Interviewer: The surface in question is a patch of strands and neighbouring loops on beta-L-arabinobiosidase (HypBA2) from Bifidobacterium longum subsp. longum.

The target sequence is: TNVDSASKSTTNVAKDADVTGTTYAEKDTNYPAKNAVDGKTVMESFWGTKGSENKTDTLNIKFKDGKQKIDDIRLYFYQSSSSQTISGYAEPANYKLEYQKDDGTWAPIADQVRTPNYAGANYNRIQFTPVETTTIRVTFTPQAGMAVGVKEIEAYNT

The starting antibody Fv is: VH: QVQLVQSGAEVKKPGASVKVSCKAFGYTFTDYYLHWVRQAPGQGLEWVGWINPNSGGTNYAQKFQGRVTMTRDTSISTAYMELSRLRSDDTAVYYCARDTGYEPYYFDYWGQGTMVTVSS VL: DIQMTQSPSSVSASVGDRVTIACRASQSISSYLNWYQQRPGKAPQLLIYAASSLQSGVPSRFSGSGSGTDFTLTINSLQPEDFATYYCQQSYSTPWTFGGGTKLEIK

Here is the predicted structure of the unmutated complex.
């Protein structure tokens, strides 16, 4: 087969994940962390960090169905435009992807291929050597003067 | 085959400026951040800052903010670090180093270093 | 800023010895810890990334361990070329910071 692995799997294991442990989500009641895992990539459904005093903020994703094998993460960022009422959001300056090992410690996801290579304004695909884990987390460094909005994070076994 | 080649040693007086270059070979210049790290004689390593060659965006350690400027010329795959208002304690070897551009981040290739000596 | 503390600052050892070098971060850095070797007059070279992953071409006598705040570089069966200065470095957040270095000297 020479079709992309995405055509071989349709199960997004991050949908409806437990987002408890996310470092900032609740000062803006319209943009809670659960919006990043609700299966919607529309502009009004995102986790937003506007108002955070943290240098970085971390979205924590514990899979609903326990331990999963994954090799493909998709990140969708919200960015503000002049035609929208929601201001101050842009894609992060960078993001870190980690998974939780069986002993409860965290490790970076190795051997990533990112498309685009740095954070894209909307869609980002990250492919990597498969990991088996119950939980991933993503730590975002915002651009200066901006906040980060995550419309959705998806995880697949492709 | 990845290689970072830096400009030659410089001798400067206090108050002057220095501009060090770092030319990249063997990879797509805009895909990887370039960092500058210095090492005073007999001392450890100190991070100065980075440049994203794709966007031109920079991040400087607070100690250097206002005195350092990092730029690049993508047409010749070359990064530059300029340090102004030099003091004797700026005497160091200045290295450019490539990070991976994605996690896990580390410096996989280093330039040969450029000695900058600041003396009256 | 995240401070990285290395110990010892120097160690004297013989060819064939096992040596451990410690690195402590002032706050958790997960496993975002790299180890570099620097020989006199040369640029540093990467040995280990992500706390325990060995860079291609680095001999298996080098190993790294740790997570959070406490990290260790171990060199088994020292060889003559291993006498150098070793630096840990965190890549968790800017500014990237290095430990003060550990000079490994022949006894």
């Amino acid at each position: 087969t020479n079709v992309d692995s995405a055509s071989k799997s349709t199960t997004n294991v991050a949908k409806d994940a437990d987002v408890t442990g996310t470092t900032y989500a609740e000062k803006d009641t319209n943009y809670p962390a659960k919006n990043a895992v609700d299966g919607k990539t529309v502009m009004e459904s995102f986790w937003g960090t506007k108002g955070s005093e943290n240098k970085t903020d971390t979205l924590n994703i514990k899979f609903k169905d326990g331990k999963q094998k994954i090799d493909d993460i998709r990140l969708y960022f919200y960015q503000s435009s002049s035609s929208q009422t929601i201001s101050g959001y842009a894609e992060p300056a960078n993001y870190k992807l980690e998974y939780q090992k069986d002993d409860g410690t965290w490790a970076p996801i190795a051997d990533q291929v990112r498309t685009p290579n740095y954070a894209g304004a909307n869609y980002n695909r990250i492919q990597f050597t498969p990991v088996e884990t119950t939980t991933i987390r993503v730590t975002f460094t915002p651009q200066a003067g901006m906040a980060v909005g995550v419309k959705e994070i998806e995880a697949y076994n492709t | 085959q990845v290689q970072l080649v830096q400009s030659g040693a410089e001798v400067k007086k206090p108050g002057a400026s220095v501009k060090v270059s770092c030319k990249a070979f063997g990879y797509t210049f805009t895909d990887y951040y370039l960092h500058w790290v210095r090492q005073a004689p007999g001392q450890g390593l100190e991070w100065v800052g980075w440049i994203n060659p794709n966007s031109g965006g920079t991040n400087y350690a607070q100690k250097f903010q206002g005195r350092v400027t990092m730029t690049r010329d993508t047409s010749i795959s070359t990064a530059y670090m300029e340090l102004s208002r030099l003091r004797s304690d700026d005497t160091a070897v200045y290295y450019c180093a490539r990070d991976t551009g994605y996690e896990p981040y580390y410096f996989d290739y280093w330039g040969q270093g450029t000695m900058v000596t600041v003396s009256s | 800023d995240i401070q990285m503390t290395q110990s010892p600052s120097s160690v004297s050892a013989s060819v064939g010895d096992r040596v451990t070098i410690a690195c402590r971060a002032s706050q958790s850095i997960s496993s975002y810890l790299n180890w570099y070797q620097q020989r006199p007059g040369k640029a540093p070279q990467l040995l280990i990334y992500a706390a325990s992953s060995l860079q291609s071409g680095v001999p298996s006598r080098f190993s790294g361990s740790g997570s959070g705040t406490d990290f260790t570089l171990t060199i088994n069966s020292l060889q003559p070329e291993d006498f150098a200065t070793y630096y840990c470095q965190q890549s968790y957040s800017t500014p990237w910071t290095f430990g003060g270095g550990t000079k490994l000297e022949i006894k």

How should I read your answers?

Designer: Every structure and every shift in binding is computed, and none is confirmed by measurement. H: and L: mark the antibody's heavy and light chains, and unprefixed residues are the target's. Numbering runs sequentially along each chain. The template is the best design so far.

Interviewer: Any binding penalty from H:N59I with L:S53R?

Designer: None predicted, and no bonus either. With or without these substitutions in CDR-H2 and CDR-L2, the antibody has no reliable placement on the target.

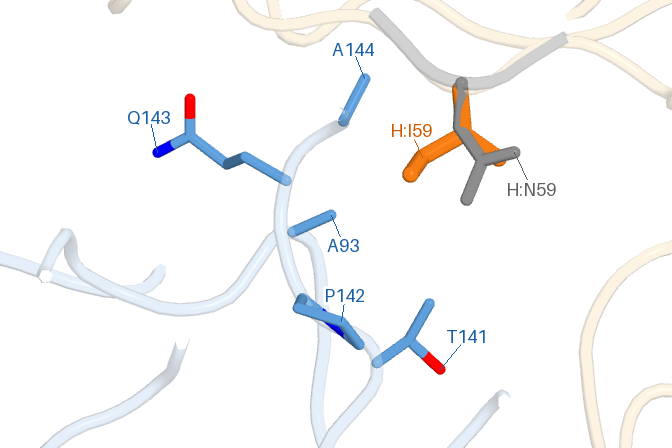
H:N59I near A93, T141 and Q143, with the old binder overlaid on the new pose, the old side chain gray, the new orange and target residues blue. Each close-up shows one of several predicted models, with close polar atoms joined by dashes; the description keeps to bonds found in a majority of the models.

Interviewer: Does H:S55R give the target a stronger partner?

Designer: No, an equally poor one is predicted. An arginine in CDR-H2 alone leaves the binding mode uncertain.

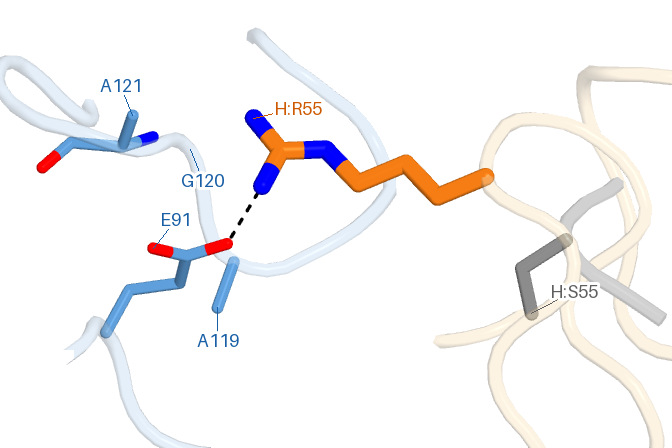
H:S55R with target residues E91 and A119.

Interviewer: Is combining H:S55R, H:G57D, H:Y102W and L:T94W likely to harm binding?

Designer: No, it is predicted to be neutral. The changes now reach both CDR3 loops, but there are still no trustworthy contacts.

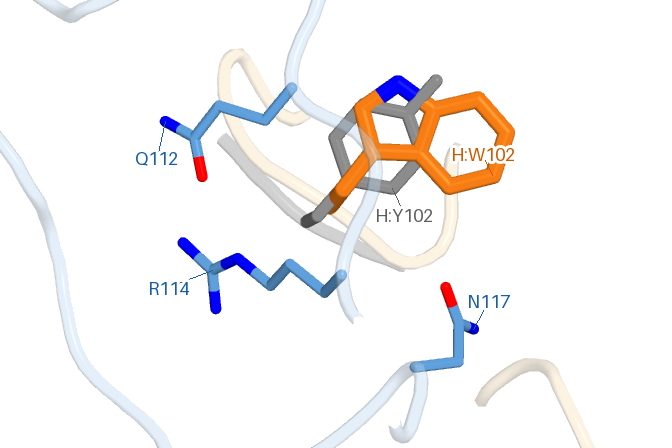
H:Y102W with Q112, R114 and N117.

Interviewer: What do H:S55T, H:G57D, H:N59I, H:Y102W and L:T94Y do to affinity?

Designer: They leave predicted affinity just as poor and the placement unresolved. The starting antibody remains the template.

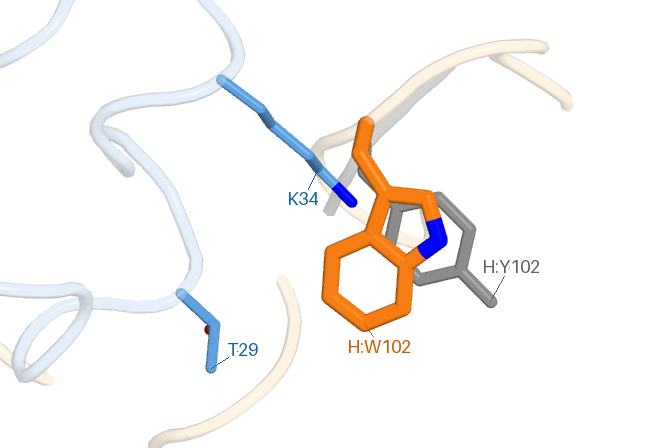
H:Y102W with T29 and K34, the old binder overlaid on the new pose.

Interviewer: Any penalty from H:S55R, H:G57D, H:Y102W, L:S93D and L:T94Y?

Designer: None; it's a large predicted bonus, and this becomes the template. The antibody now has a defined position. H:R55 hydrogen-bonds to the A119 backbone and, with H:D57, rests against Q143, while H:W102 lies against Q112. In CDR-L3, L:D93 forms a salt bridge with K55. L:Y94 touches T141 and hydrogen-bonds to N94 and, through its backbone, to K55.

The same heavy-chain substitutions bring no gain alongside L:T94W, so the light-chain pair probably matters, though I can't separate its members.

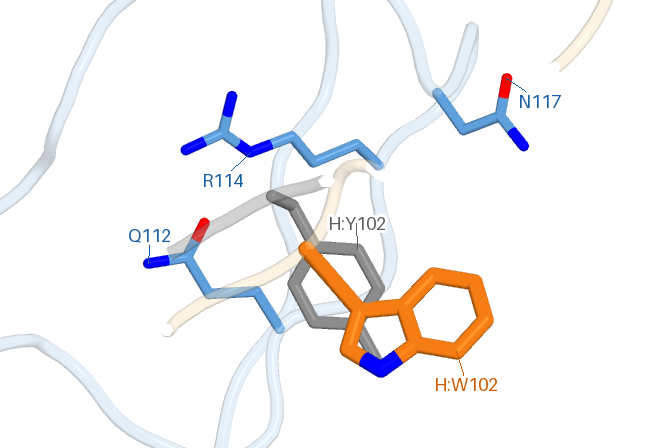
H:Y102W with Q112, R114 and N117.

Interviewer: Do H:N54Y, H:N59I and L:S53R make a stronger partner?

Designer: Yes, a stronger one is predicted, and all three carry forward. H:N59 only grazes T141, whereas H:I59 settles against A93, a sensible nonpolar match. L:R53 pairs with the negative D111, where serine has no lasting contact. Either residue at H:54, in CDR-H2, lies against Y118. No single substitution can take the credit.

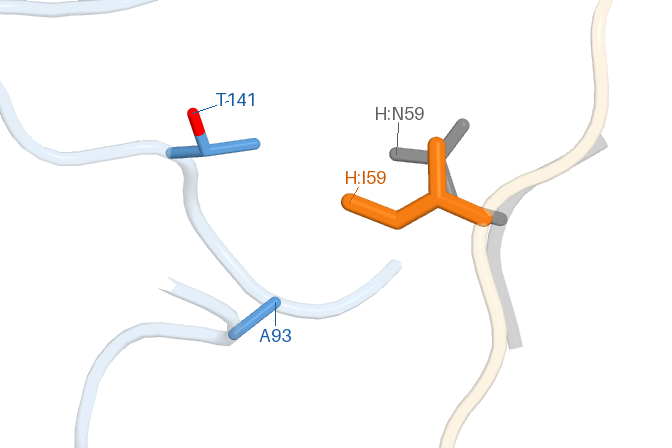
H:N59I with A93 and T141.

Interviewer: Is L:Y32I likely to be harmful?

Designer: Yes, it is predicted to harm binding, so the tyrosine stays. In CDR-L1, its ring spans K96, E98 and P108, while isoleucine loses E98. Heavy-chain contacts also rearrange, with H:I59 leaving A93. The shorter, branched side chain seems to cover this patch less well.

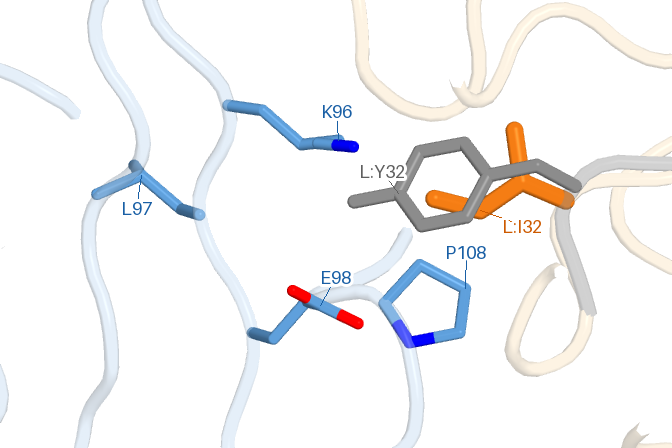
L:Y32I with K96, E98 and P108.

Interviewer: What do H:T100R, L:A50Y and L:S91D do to affinity?

Designer: They leave computed affinity about the same, so the template stands. L:Y50 in CDR-L2 reaches P108, which alanine does not, but L:S31 loses that proline, perhaps an even trade. H:100 in CDR-H3 and L:91 in CDR-L3 make no persistent contact before or after.

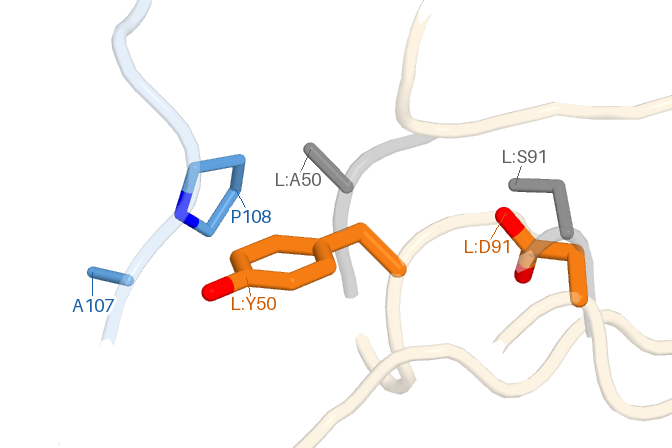
L:A50Y and L:S91D with A107 and P108.

Interviewer: Any penalty from H:Y54N with L:A50Y?

Designer: None predicted, and no bonus, so neither is adopted. Asparagine still lies against Y118, suggesting that a ring at H:54 is dispensable. L:Y50 adds contact with P108 and A110, while heavy-chain hydrogen bonds are both gained and lost.

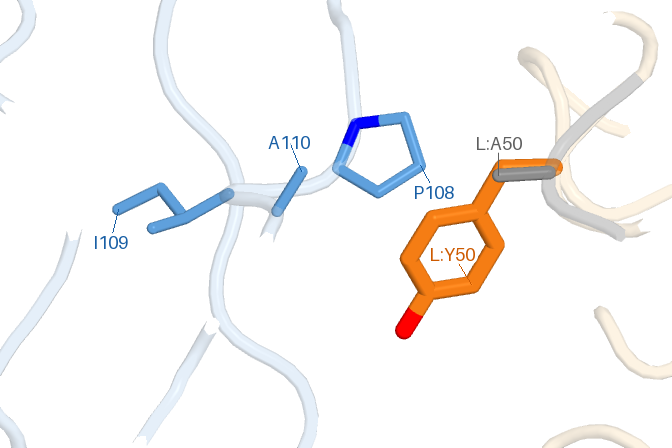
L:A50Y with P108, I109 and A110.

Interviewer: Do H:Y54N, H:Y105W and L:A50Y make a stronger partner?

Designer: No, an equivalent one in the predictions, and the template holds. In CDR-H3, H:W105 lies along N94, Y95 and K96, where this template's tyrosine has no stable contact. H:N54 keeps Y118, and L:Y50 again meets P108 and A110. Covering more surface need not improve a design.

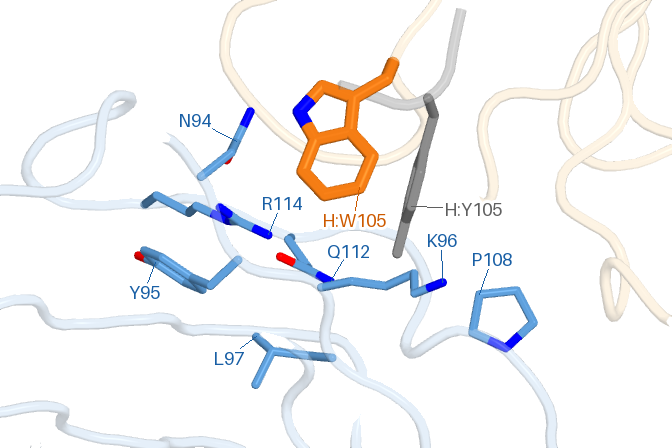
H:Y105W with N94, Y95 and K96.

Interviewer: Is L:A50Y with L:S91D likely to be harmful?

Designer: No, it is predicted to be slightly beneficial, and both join the template. Unlike alanine, L:Y50 reaches P108 and A110, and here it hydrogen-bonds to the I109 backbone. Hydrogen bonds also appear from L:Y32 to E98 and from H:Y33 to the A119 backbone. L:D91, like the serine, has no regular target partner, so any contribution is presumably indirect.

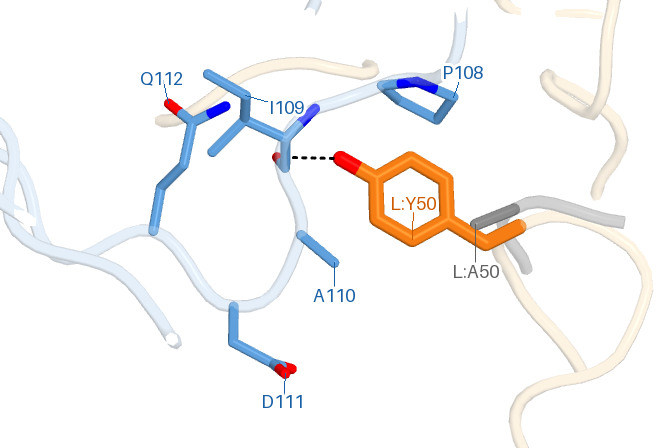
L:A50Y with P108, I109 and A110.

Interviewer: What do H:T100R and L:S31D do to affinity?

Designer: They leave modelled affinity alone and are set aside. Arginine brushes N117, little more than threonine manages, and neither residue at L:31 in CDR-L1 engages the target. H:Y33 loses its bond to A119.

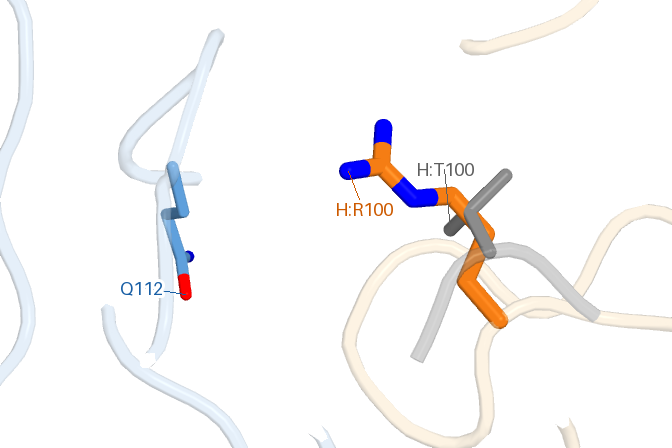
H:T100R with Q112.

Interviewer: Any penalty from H:Y54N with H:T100R?

Designer: None expected, nor any bonus, so the template is unchanged. H:N54 adds a hydrogen bond to Y118, while H:R100 finds no lasting partner. H:E103 gains a salt bridge with R114, but L:Y32 loses packing against K96 and E98, which may offset the gains.

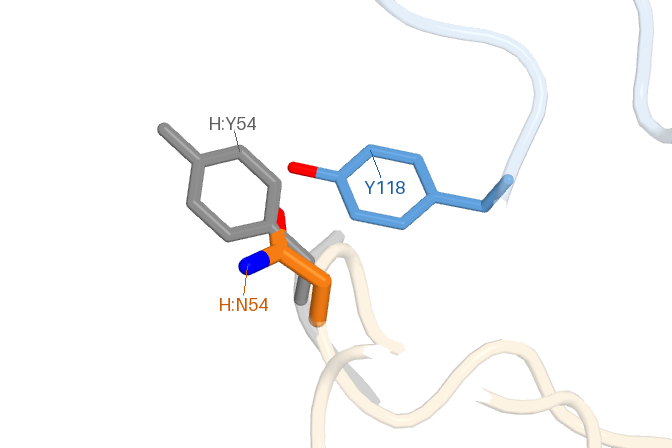
H:Y54N with Y118.

Interviewer: Does H:G101H give the target a stronger partner?

Designer: No, an equivalent one is predicted, and glycine stays. This CDR-H3 glycine skims R114, N117 and Y118. Histidine hydrogen-bonds to R114, but through its backbone. Meanwhile H:R55 loses its salt bridge with E91, and H:E103 comes near the similarly charged D111, possibly cancelling any benefit.

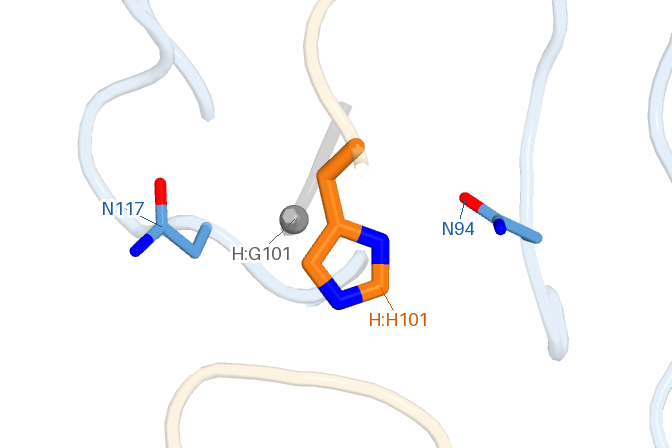
H:G101H with N94 and N117.

Interviewer: Is H:Y105W with L:S31D likely to be harmful?

Designer: No, a slight benefit is predicted, and this is the new template. Tryptophan keeps the contact that tyrosine now makes with N94 but gives up its hydrogen bond. L:D31 just reaches P108, where serine has no consistent contact. These contacts don't explain the gain.

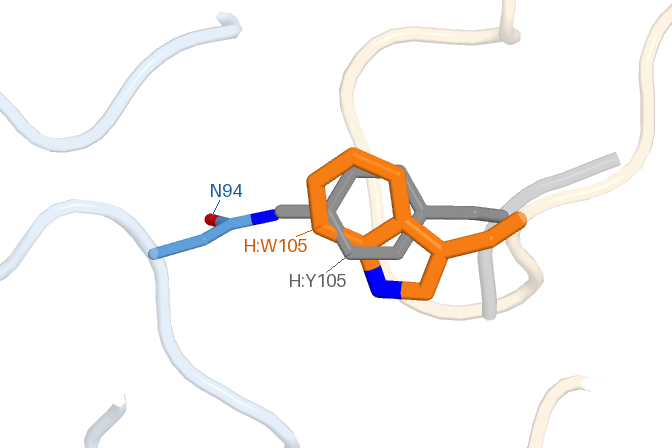
H:Y105W with N94.

Interviewer: What does H:Y33N do to affinity?

Designer: It reduces predicted affinity and is dropped. This CDR-H1 tyrosine fits against N94 and Y118 and hydrogen-bonds to the backbones of A93 and A119. Asparagine keeps none of that, probably because it is too short and lacks the ring. New CDR-H3 contacts apparently cannot compensate.

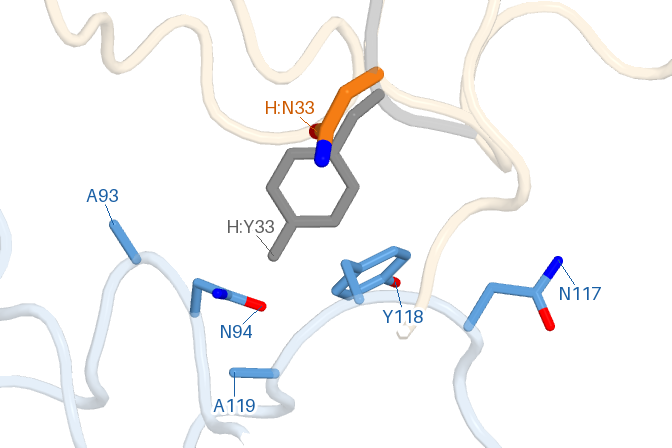
H:Y33N with A93, N94, Y118 and A119.

Interviewer: Any penalty from H:Y54N with H:T100K?

Designer: None; it's a slight predicted bonus, and both are kept. H:N54 stays against Y118 and adds a hydrogen bond to it. H:K100, like threonine, has no sustained contact. H:E103 pairs with R114 and H:P104 meets P108, although L:R53 loses its salt bridge with D111. Earlier designs containing H:Y54N are neutral, so I can't credit that substitution alone.

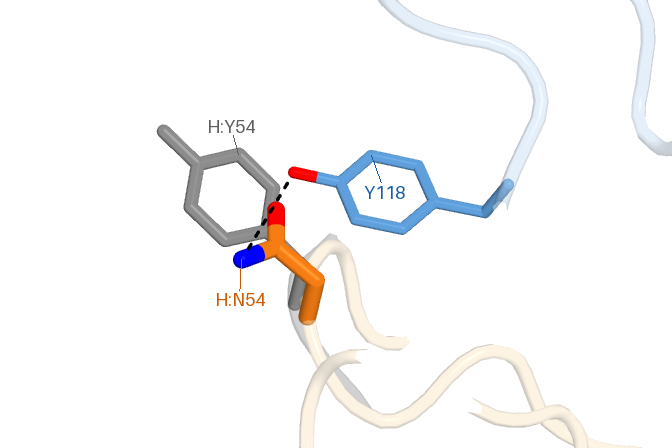
H:Y54N with Y118.

Interviewer: Do H:K100R and H:W105Y make a stronger partner?

Designer: No, the predicted partner is equivalent, so the template stays. Neither basic residue at H:100 holds on to the target, and either aromatic at H:105 rests against N94.

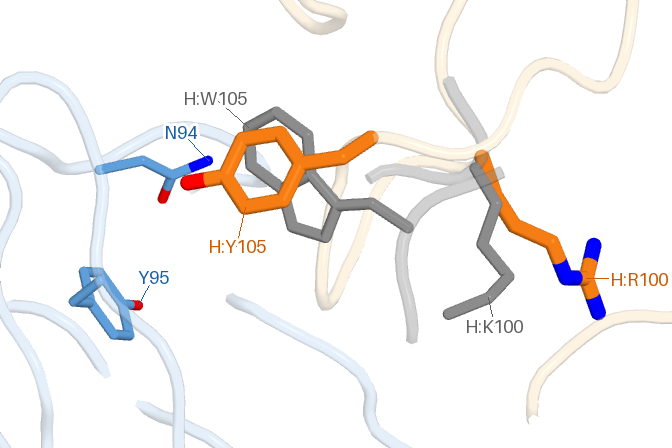
H:W105Y and H:K100R with N94 and Y95.

Interviewer: Is H:W105Y alone likely to be harmful?

Designer: No, it is predicted to be neutral, and tryptophan remains. Tyrosine trades packing against N94 for hydrogen bonds to N94 and the Y95 backbone, while L:Y32 loses its contact with K96. The two aromatics seem interchangeable here.

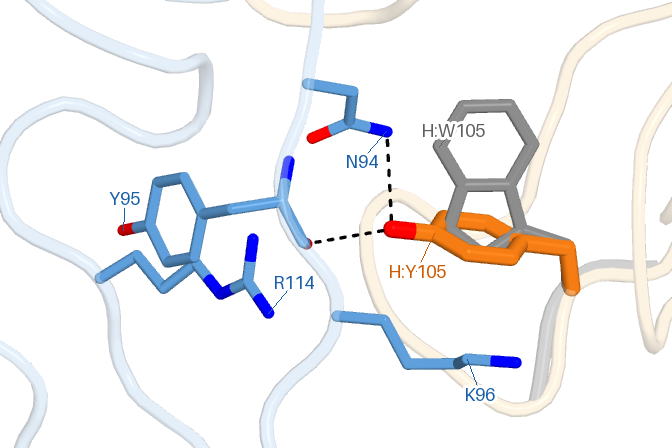
H:W105Y with N94, Y95 and K96.

Interviewer: Which design is best overall?

Designer: The template made by adding H:Y54N and H:T100K. It is predicted to bind far better than the start, with a confidently modelled interface. It carries H:S55R, H:G57D, H:N59I, H:T100K, H:Y102W, H:Y105W, L:S31D, L:A50Y, L:S53R, L:S91D, L:S93D and L:T94Y, with H:54 back to its original asparagine.

Its sequence is: VH: QVQLVQSGAEVKKPGASVKVSCKAFGYTFTDYYLHWVRQAPGQGLEWVGWINPNRGDTIYAQKFQGRVTMTRDTSISTAYMELSRLRSDDTAVYYCARDKGWEPWYFDYWGQGTMVTVSS VL: DIQMTQSPSSVSASVGDRVTIACRASQSISDYLNWYQQRPGKAPQLLIYYASRLQSGVPSRFSGSGSGTDFTLTINSLQPEDFATYYCQQDYDYPWTFGGGTKLEIK

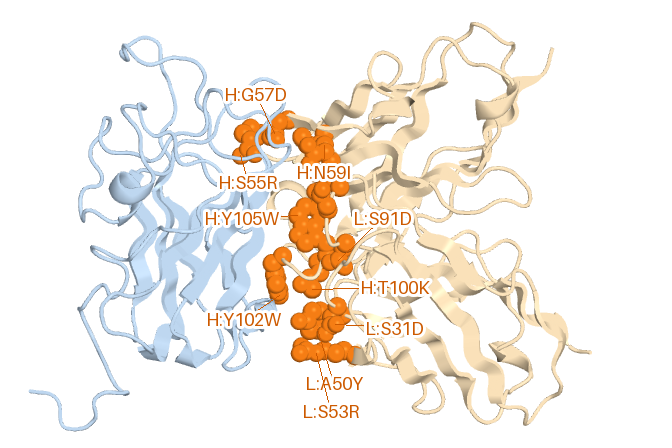
The whole complex, with the target pale blue, the binder pale orange and side chains that differ from the start as orange spheres.

Interviewer: What does this target want from a binder?

Designer: The predictions favor tyrosines that combine a broad ring with hydrogen bonding: H:Y33 among A93, N94, Y118 and A119, and L:Y32 across K96, E98 and P108. They also favor the set that arrives with the largest gain: acidic L:D93 and aromatic L:Y94 at K55, basic H:R55 at E91 and the nearby backbone, H:D57 at Q143 and H:W102 at Q112. The original H:E103 supplies an acid for R114, while nonpolar H:I59 at A93 and aromatic L:Y50 at P108 accompany smaller gains.

The predictions tolerate asparagine or tyrosine at H:54, lysine or arginine at H:100, and tyrosine or tryptophan at H:105. They argue against shrinking H:Y33 or L:Y32, and against assuming that a bulkier side chain helps just because it touches more of the target.